One histidine sits in the middle of this site, in the kind of domain that typically relays phosphate through such a residue. Arginines surround it, and a greasy patch lies close by. The target is an Hpt domain-containing protein from Brevundimonas, and the binder is a nanobody, which meets it with three loops called CDR1, CDR2 and CDR3. Both chains are numbered sequentially from their first residue.

Target sequence: MSGIPEALRARFVERCRADLETLEGRPDQGVLHRLAHGLSGAGGTFGHPEISGAAGRIDDVLADGGEPEPGDLDALADALRAVIRSAG

Starting binder sequence: QVQLQESGGGLVQAGGSLRLSCAASGNILRYLNVGWYRQAPGKEREFVASINRGGGTNYADSVKGRFTISRDNAKNTVYLQMNSLKPEDTAVYYCAVSVYDYADDEDEIDYWGQGTQVTVSS

This is the structural model for those sequences.
């Protein structure tokens, strides 16, 4: 969002980079759940609804005890890559 | 840089009340998940309460029913109302914020305040 200080935006990008590394490392469901939950909350706040959308779907499925769809995992990774690329 | 300032600490007798405030530079608290932590002498810092940017709250079991966290985005301030204070509530209280996660995980805190002393006498 345009009203958010650059330091907060930069912190969000750092965490997106760390979370992409985690996601690509095939995390167990507990790690994945925490990752998806955080991104679901933060994505929209920082102007990236595509992150919140994919992360939210993953978060919801894991909260119900299910397995995330591979397409949602791919969508989240793609959205994270886009944020990192545009920051870089 | 994000700068956080706590206020409202002090000395109070057991059974009394205090309200702590946390203000941030730059009118930014509305974008953040905010928590309160405390550290008593010789102990590890521990979670007290949190409020996410959407208003959801979480409390440590030791303070439930006695402490209330709230936010006033118009005043760029988060409050901790502490009622029915006990000597074991004596600690330095820290405001803490997370850009990313709920502020109930100390490892995910992005910025800390300097702390305000609360002393509860018996």
């Amino acid at each position: 969002m345009s009203g958010i200080p650059e330091a907060l935006r930069a912190r969000f990008v750092e965490r997106c980079r760390a979370d992409l590394e985690t996601l690509e490392g095939r995390p167990d469901q507990g790690v994945l759940h925490r990752l998806a939950h955080g991104l679901s909350g933060a994505g929209g706040t920082f102007g990236h609804p595509e992150i919140s959308g994919a992360a939210g779907r993953i978060d919801d499925v894991l909260a119900d005890g299910g397995e995330p769809e591979p397409g949602d995992l791919d969508a989240l990774a793609d959205a994270l890559r886009a944020v990192i690329r545009s920051a870089g | 840089q994000v700068q956080l300032q706590e206020s409202g600490g002090g000395l109070v007798q057991a059974g009394g009340s205090l309200r702590l405030s946390c203000a941030a530079s730059g009118n930014i608290l509305r974008y953040l998940n905010v928590g309160w932590y405390r550290q008593a002498p010789g102990k590890e810092r521990e979670f007290v309460a949190s409020i996410n940017r959407g208003g959801g709250t979480n409390y440590a079991d030791s303070v439930k029913g006695r402490f209330t966290i709230s936010r006033d985005n118009a005043k760029n301030t988060v409050y901790l109302q502490m009622n029915s204070l006990k000597p074991e509530d004596t600690a330095v209280y820290y405001c803490a914020v997370s850009v990313y996660d709920y502020a109930d995980d100390e490892d995910e805190i992005d910025y800390w305040g300097q702390g305000t002393q609360v002393t509860v006498s018996s």

Everything here is computed, not measured: a structure prediction model supplies the poses, and its interface score, not an assay, settles each outcome. Each trial is compared with the template, the best design so far.

Trial 1. If the binder carried p.Val99Leu and p.Asp101Asn, both in CDR3, would its binding to the target get stronger?

Result: Yes, it is predicted to get stronger, by a plain margin, and both swaps join the template. The starting design has no pose reliable enough to read, so there are no earlier contacts to compare. Now the binder's Leu99 nestles against the target's Arg11, Phe12 and Phe46, and its Asn101 side chain hydrogen-bonds to the backbone of the target's Gly38. Leucine's extra bulk probably suits the greasy patch, but this trial can't divide the credit.

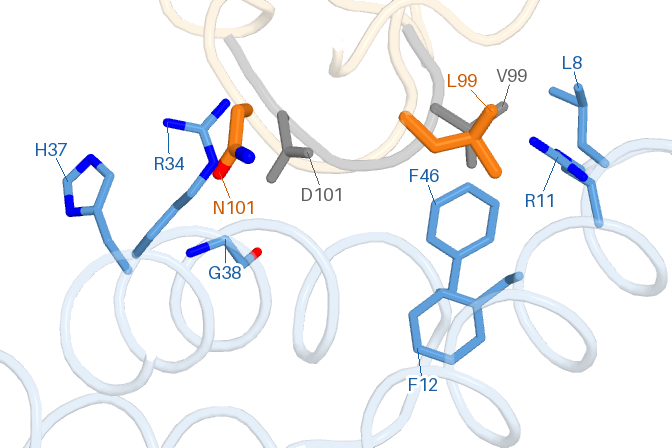
The swaps p.Val99Leu and p.Asp101Asn, old side chains gray and new ones orange, near target residues Arg11, Phe12, Gly38 and Phe46 in blue. Dashes in these pictures mark polar contacts in a single prediction; the text counts only contacts that most of the models share.

Trial 2. Does the p.Tyr31Trp variant, changed in CDR1, represent an improvement in binding to the target?

Result: No, a predicted regression, plain in size, so the template stays as it was. In the template, the binder's Tyr31 rests against the target's Ile4. With tryptophan the model no longer settles on a dependable pose, so no new contacts can be read. Tryptophan is aromatic too, so its larger size may be the problem.

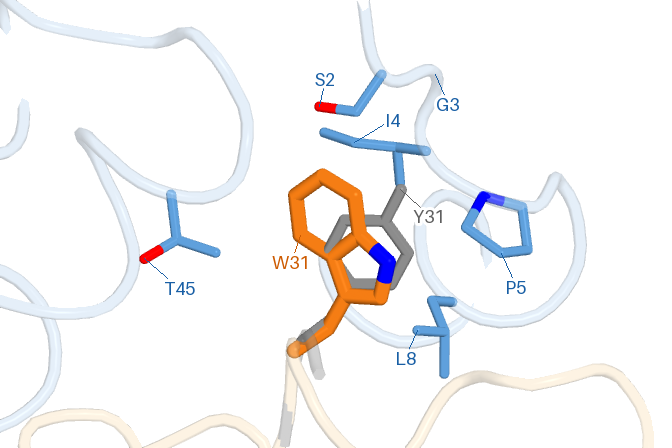
The swap p.Tyr31Trp, with target residues Ser2, Ile4, Leu8 and Thr45.

Trial 3. Which direction does the affinity for the target move with p.Tyr31Met in CDR1 and p.Tyr100Asp in CDR3?

Result: Downward, by a large predicted margin; the template is kept. Tyr31 touches the target's Ile4. Tyr100 does far more: it lies against the target's Phe12, Arg15, Gly38, Leu39 and Ala42, and hydrogen-bonds to the backbone of Cys16 and to Asp19. The variant's pose is too uncertain to show what replaces this. Aspartate has no aromatic ring to fill that space, which may matter, though the two swaps can't be separated.

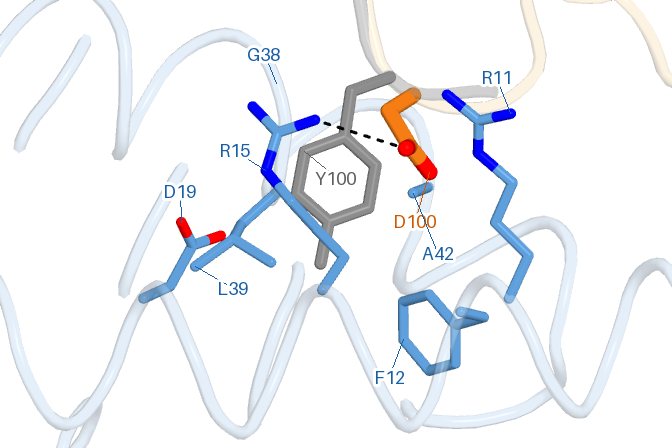
The swap p.Tyr100Asp, with target residues Phe12, Arg15, Asp19, Leu39 and Ala42.

Trial 4. Does carrying p.Tyr102Arg and p.Asp110Glu, both in CDR3, make this binder a better binder?

Result: No, a much worse one by prediction, and neither swap is carried forward. The template's Tyr102 only grazes the target's His37, while its Asp110 forms salt bridges with the target's Arg11 and Arg15. The model gives no trustworthy placement for the variant. Glutamate keeps the negative charge, but the new arginine brings positive charge to an arginine-rich surface, a likely handicap. How much each swap costs remains open.

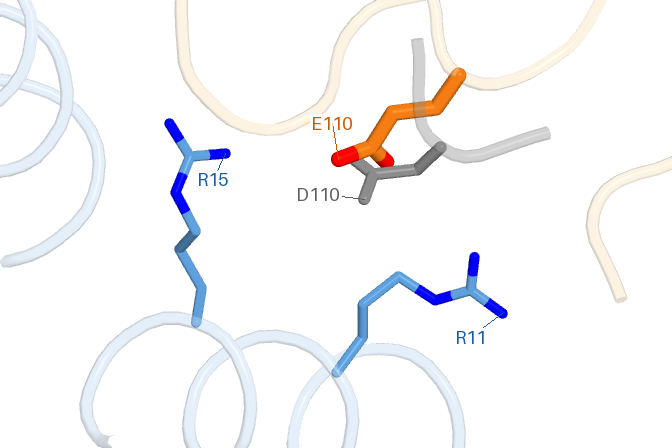
The swap p.Asp110Glu, with target residues Arg11 and Arg15.

Trial 5. How should the variant with p.Tyr100Trp and p.Asp110Asn, both in CDR3, be ranked against the template in binding the target?

Result: Far below it, according to the prediction, so the template stands. Tyr100 is the broad contact described in trial 3, and Asp110 pairs with the target's Arg11 and Arg15. Once again the variant lacks a readable pose. Asparagine has no charge to offer those arginines, a plausible part of the loss, but tryptophan arrives at the same time and the blame can't be split.

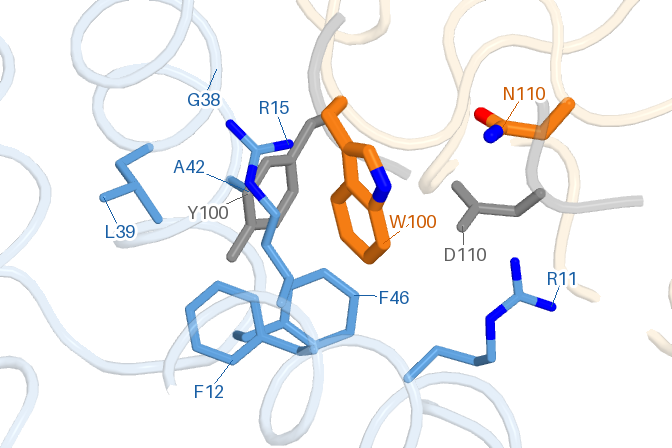
The swaps p.Tyr100Trp and p.Asp110Asn, with target residues Arg11, Phe12, Arg15, Leu39 and Ala42.

Trial 6. If the binder carried p.Asp110Ala in CDR3, would its binding to the target get stronger?

Result: No, it is predicted to weaken sharply instead, and the template is unchanged. This swap stands alone, so the loss belongs to position 110. The binder's Asp110 holds the target's Arg11 and Arg15 through salt bridges; alanine has neither charge nor polar group to do so, which probably explains the drop. The variant's own pose is unresolved.

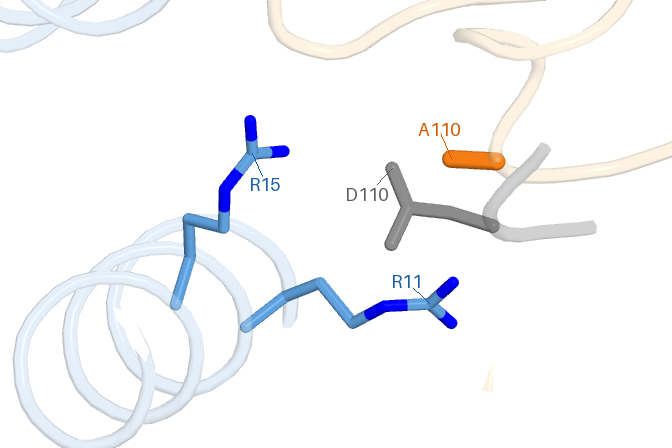
The swap p.Asp110Ala, with target residues Arg11 and Arg15.

Trial 7. Does the p.Glu108Asp variant, changed in CDR3, represent an improvement in binding to the target?

Result: No, a large predicted regression; the template keeps its glutamate. Glu108 forms salt bridges with the target's Arg15 and Arg34. Aspartate carries the same charge on a shorter side chain, so reach is the likely difference, although the model finds no firm pose in which to check it.

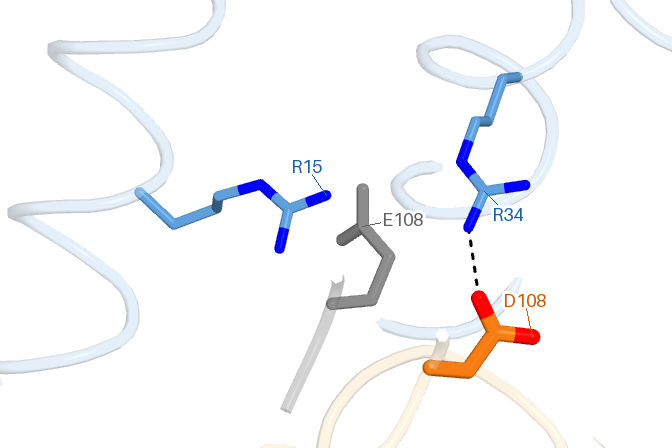
The swap p.Glu108Asp, with target residues Arg15 and Arg34.

Trial 8. Which direction does the affinity for the target move with p.Asn101Ser in CDR3?

Result: Downward, by a plain predicted margin, so Asn101 stays in the template. The asparagine side chain hydrogen-bonds to the backbone of the target's Gly38. Serine, though also polar, makes no lasting contact with the target, perhaps because it is smaller.

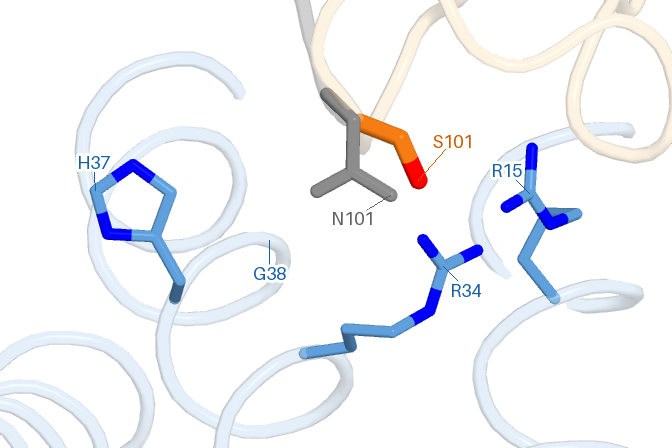
The swap p.Asn101Ser, with target residues Arg34, His37 and Gly38.

Trial 9. Does p.Leu99Trp in CDR3 make this binder a better binder?

Result: No, a far worse one by prediction, and the template holds on to Leu99. That leucine sits against the target's Arg11, Phe12 and Phe46. Tryptophan is also greasy, so the trouble is more likely its bulk, but the variant has no dependable pose to confirm this.

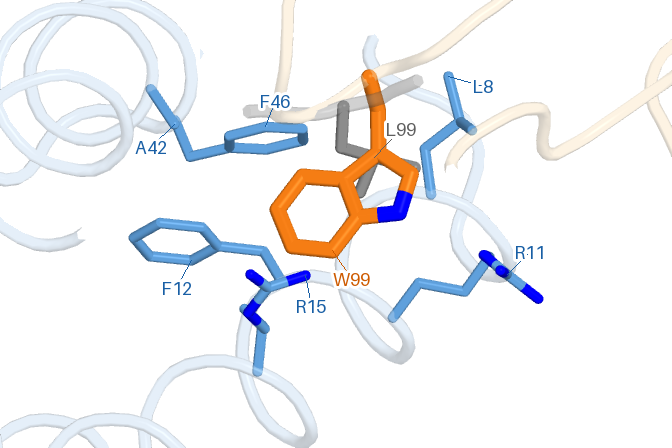
The swap p.Leu99Trp, with target residues Arg11, Phe12 and Phe46.

Trial 10. How should the p.Asn101Asp variant, changed in CDR3, be ranked against the template in binding the target?

Result: Far above it, by prediction, and the template now carries Asp101. The hydrogen bond to the target's Gly38 backbone disappears, and Asp101 makes only slight contact with His37. Elsewhere, the binder's Tyr31 now meets the target's Phe46, its Tyr102 side chain hydrogen-bonds to the backbone of Arg34, and the backbone of its Glu108 hydrogen-bonds to Arg15. A negative charge may simply suit this arginine-rich surface. The swap also restores the starting residue, leaving p.Val99Leu as the only difference from the start, so the leucine alone is predicted to help.

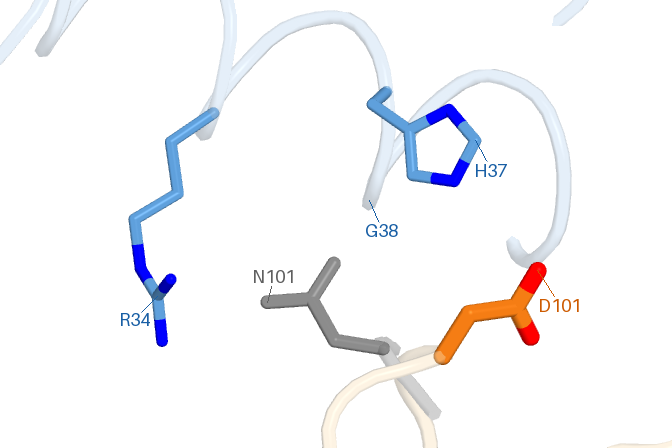
The swap p.Asn101Asp, with target residues Arg34, His37 and Gly38.

Trial 11. If the binder carried p.Asp110Ala in CDR3, now alongside Asp101, would its binding to the target get stronger?

Result: No, a large weakening is predicted, and the swap is dropped. Asp110 still makes its salt bridges with the target's Arg11 and Arg15 in the new template. Alanine can't replace that charge, the likeliest reason for the loss, and the variant's pose can't be relied on.

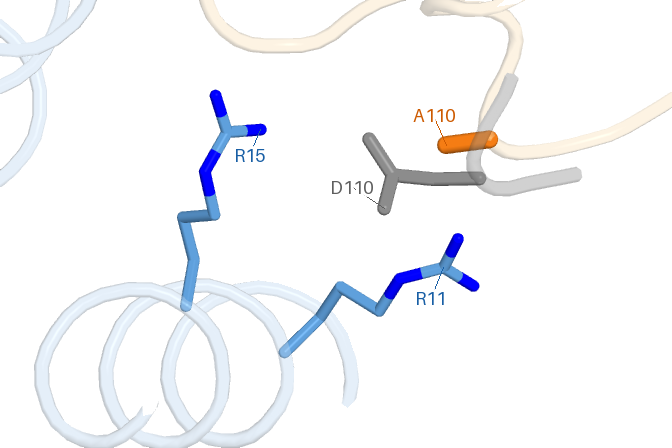
The swap p.Asp110Ala in the template with Asp101, with target residues Arg11 and Arg15.

Trial 12. Does the p.Ile28Leu variant, changed in CDR1, represent an improvement in binding to the target?

Result: No; predicted binding is neither better nor worse, and the template keeps Ile28. Both side chains rest against the target's Pro5 and Leu8, and with leucine the binder's Tyr31 also touches Pro5. Isoleucine and leucine are similar in size and greasiness, which fits the tie.

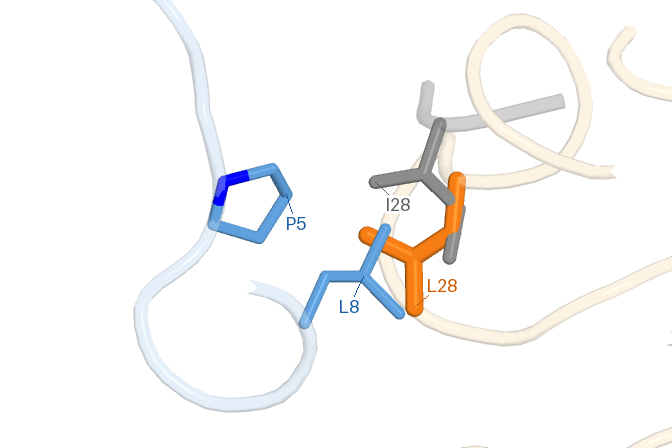
The swap p.Ile28Leu, with target residues Pro5 and Leu8.

Trial 13. Which direction does the affinity for the target move with p.Leu32Tyr in CDR1?

Result: Downward, with a large predicted loss, so Leu32 remains in the template. It sits against the target's Leu8, one greasy side chain on another. Tyrosine is bulkier and more polar, which may be why it fails here, but no clear pose emerges to test the idea.

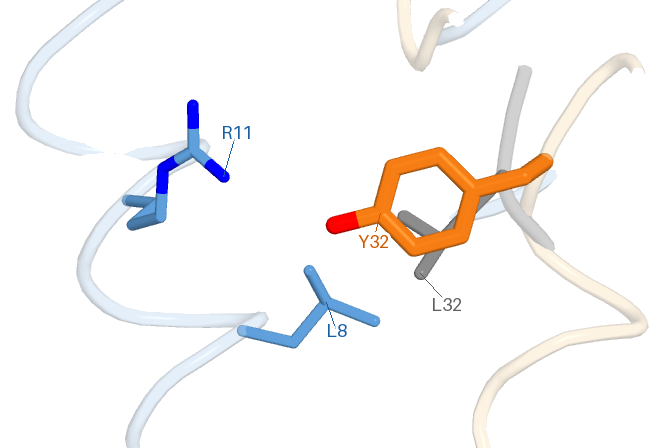
The swap p.Leu32Tyr, with target residues Leu8 and Arg11.

Trial 14. Does p.Arg53Leu in CDR2 make this binder a better binder?

Result: Yes, it does by prediction, plainly so, and the template takes it on. The contacts don't explain the gain: Arg53 hydrogen-bonds to the target's Thr45 and lies against it, whereas Leu53 scarcely meets it, and the binder's Tyr31 loses its touch on Phe46. One possibility is that removing a positive charge helps opposite so many arginines.

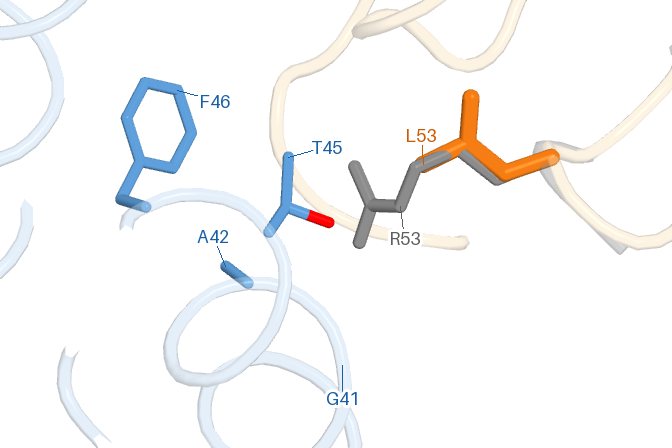
The swap p.Arg53Leu, with target residues Ala42, Thr45 and Phe46.

Trial 15. How should the p.Asp110Ala variant, changed in CDR3 and now paired with Leu53, be ranked against the template in binding the target?

Result: Far below it, by prediction, and the template keeps Asp110. The aspartate's salt bridges to the target's Arg11 and Arg15 are present in this background too. Losing the charge is again the probable cause, though the alanine variant yields no pose worth reading.

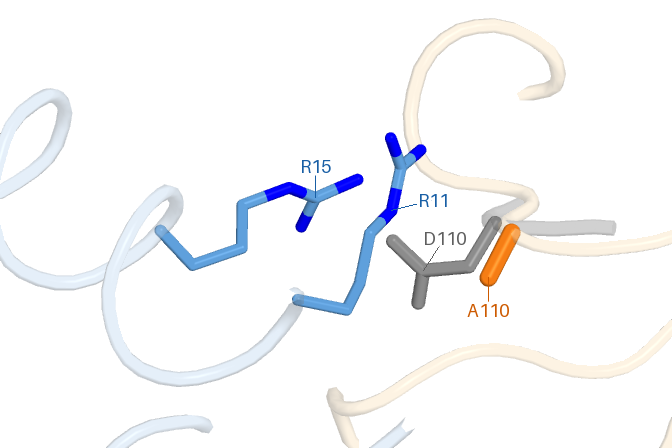
The swap p.Asp110Ala in the template with Leu53, with target residues Arg11 and Arg15.

Trial 16. If the binder carried p.Tyr100Leu in CDR3, would its binding to the target get stronger?

Result: No, it is predicted to weaken greatly instead, and the template stays put. This time the contacts can be compared. Leu100 still touches the target's Arg15 and Gly38, but the contacts with Phe12, Asp19, Leu39 and Ala42 go, including the hydrogen bond to Asp19. The binder's Ser98 also loses its hydrogen bond to Arg15. Leucine has no ring or hydroxyl, a likely reason it can't stand in for tyrosine.

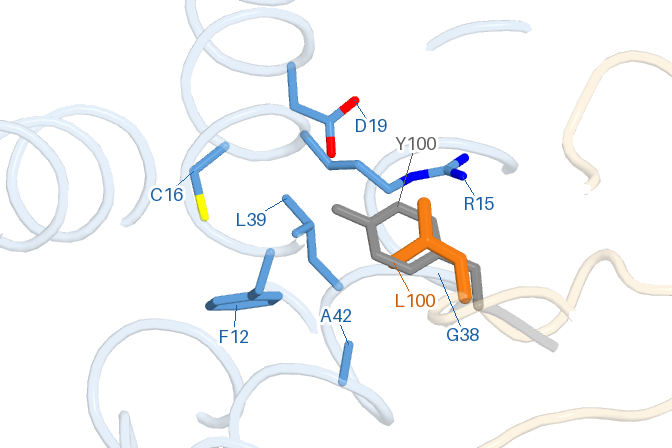
The swap p.Tyr100Leu, with target residues Phe12, Arg15, Asp19, Leu39 and Ala42.

The overall best is the template set in trial 14, which differs from the start by p.Arg53Leu and p.Val99Leu. Its binding is predicted to be far better than the start's, with a confident modelled interface, though whether it binds in reality is unknown.

Final binder sequence: QVQLQESGGGLVQAGGSLRLSCAASGNILRYLNVGWYRQAPGKEREFVASINLGGGTNYADSVKGRFTISRDNAKNTVYLQMNSLKPEDTAVYYCAVSLYDYADDEDEIDYWGQGTQVTVSS

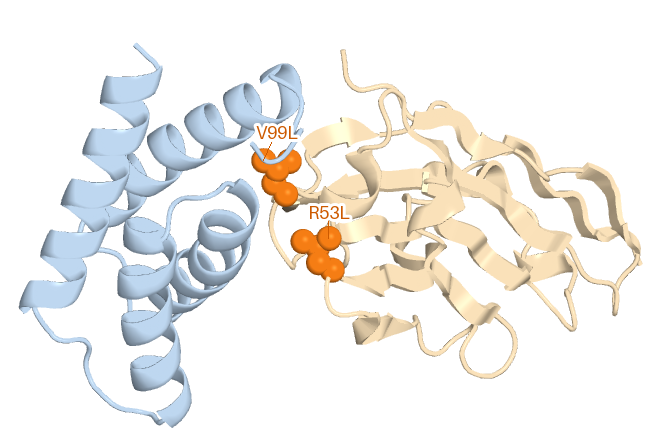
The whole final complex, target pale blue and binder pale orange, with the side chains that differ from the start as orange spheres.

What does this target want from a binder? The predictions favor acids facing its arginines. Asp110 answers Arg11 and Arg15, and alanine there fails in every background tried. Glu108 answers Arg15 and Arg34, and the shorter aspartate falls well short. At position 101, aspartate is favored over asparagine, and asparagine over serine, even though aspartate makes little direct contact.

The greasy patch calls for side chains of the right size. At position 99, leucine is favored over both valine and tryptophan. Leucine also suits position 32 better than tyrosine, while position 28 accepts isoleucine or leucine equally. Tyrosine is the choice at position 100, where leucine alone loses badly; aspartate and tryptophan also fail there, but only alongside other swaps. Tyrosine is favored over tryptophan at position 31 too.

The things to avoid are losing the acids at 108 and 110, and forcing tryptophan in at 31 or 99. Added positive charge looks unwise: leucine beats arginine at position 53, and arginine at 102 appears only in a losing pair, so that last hint is weaker.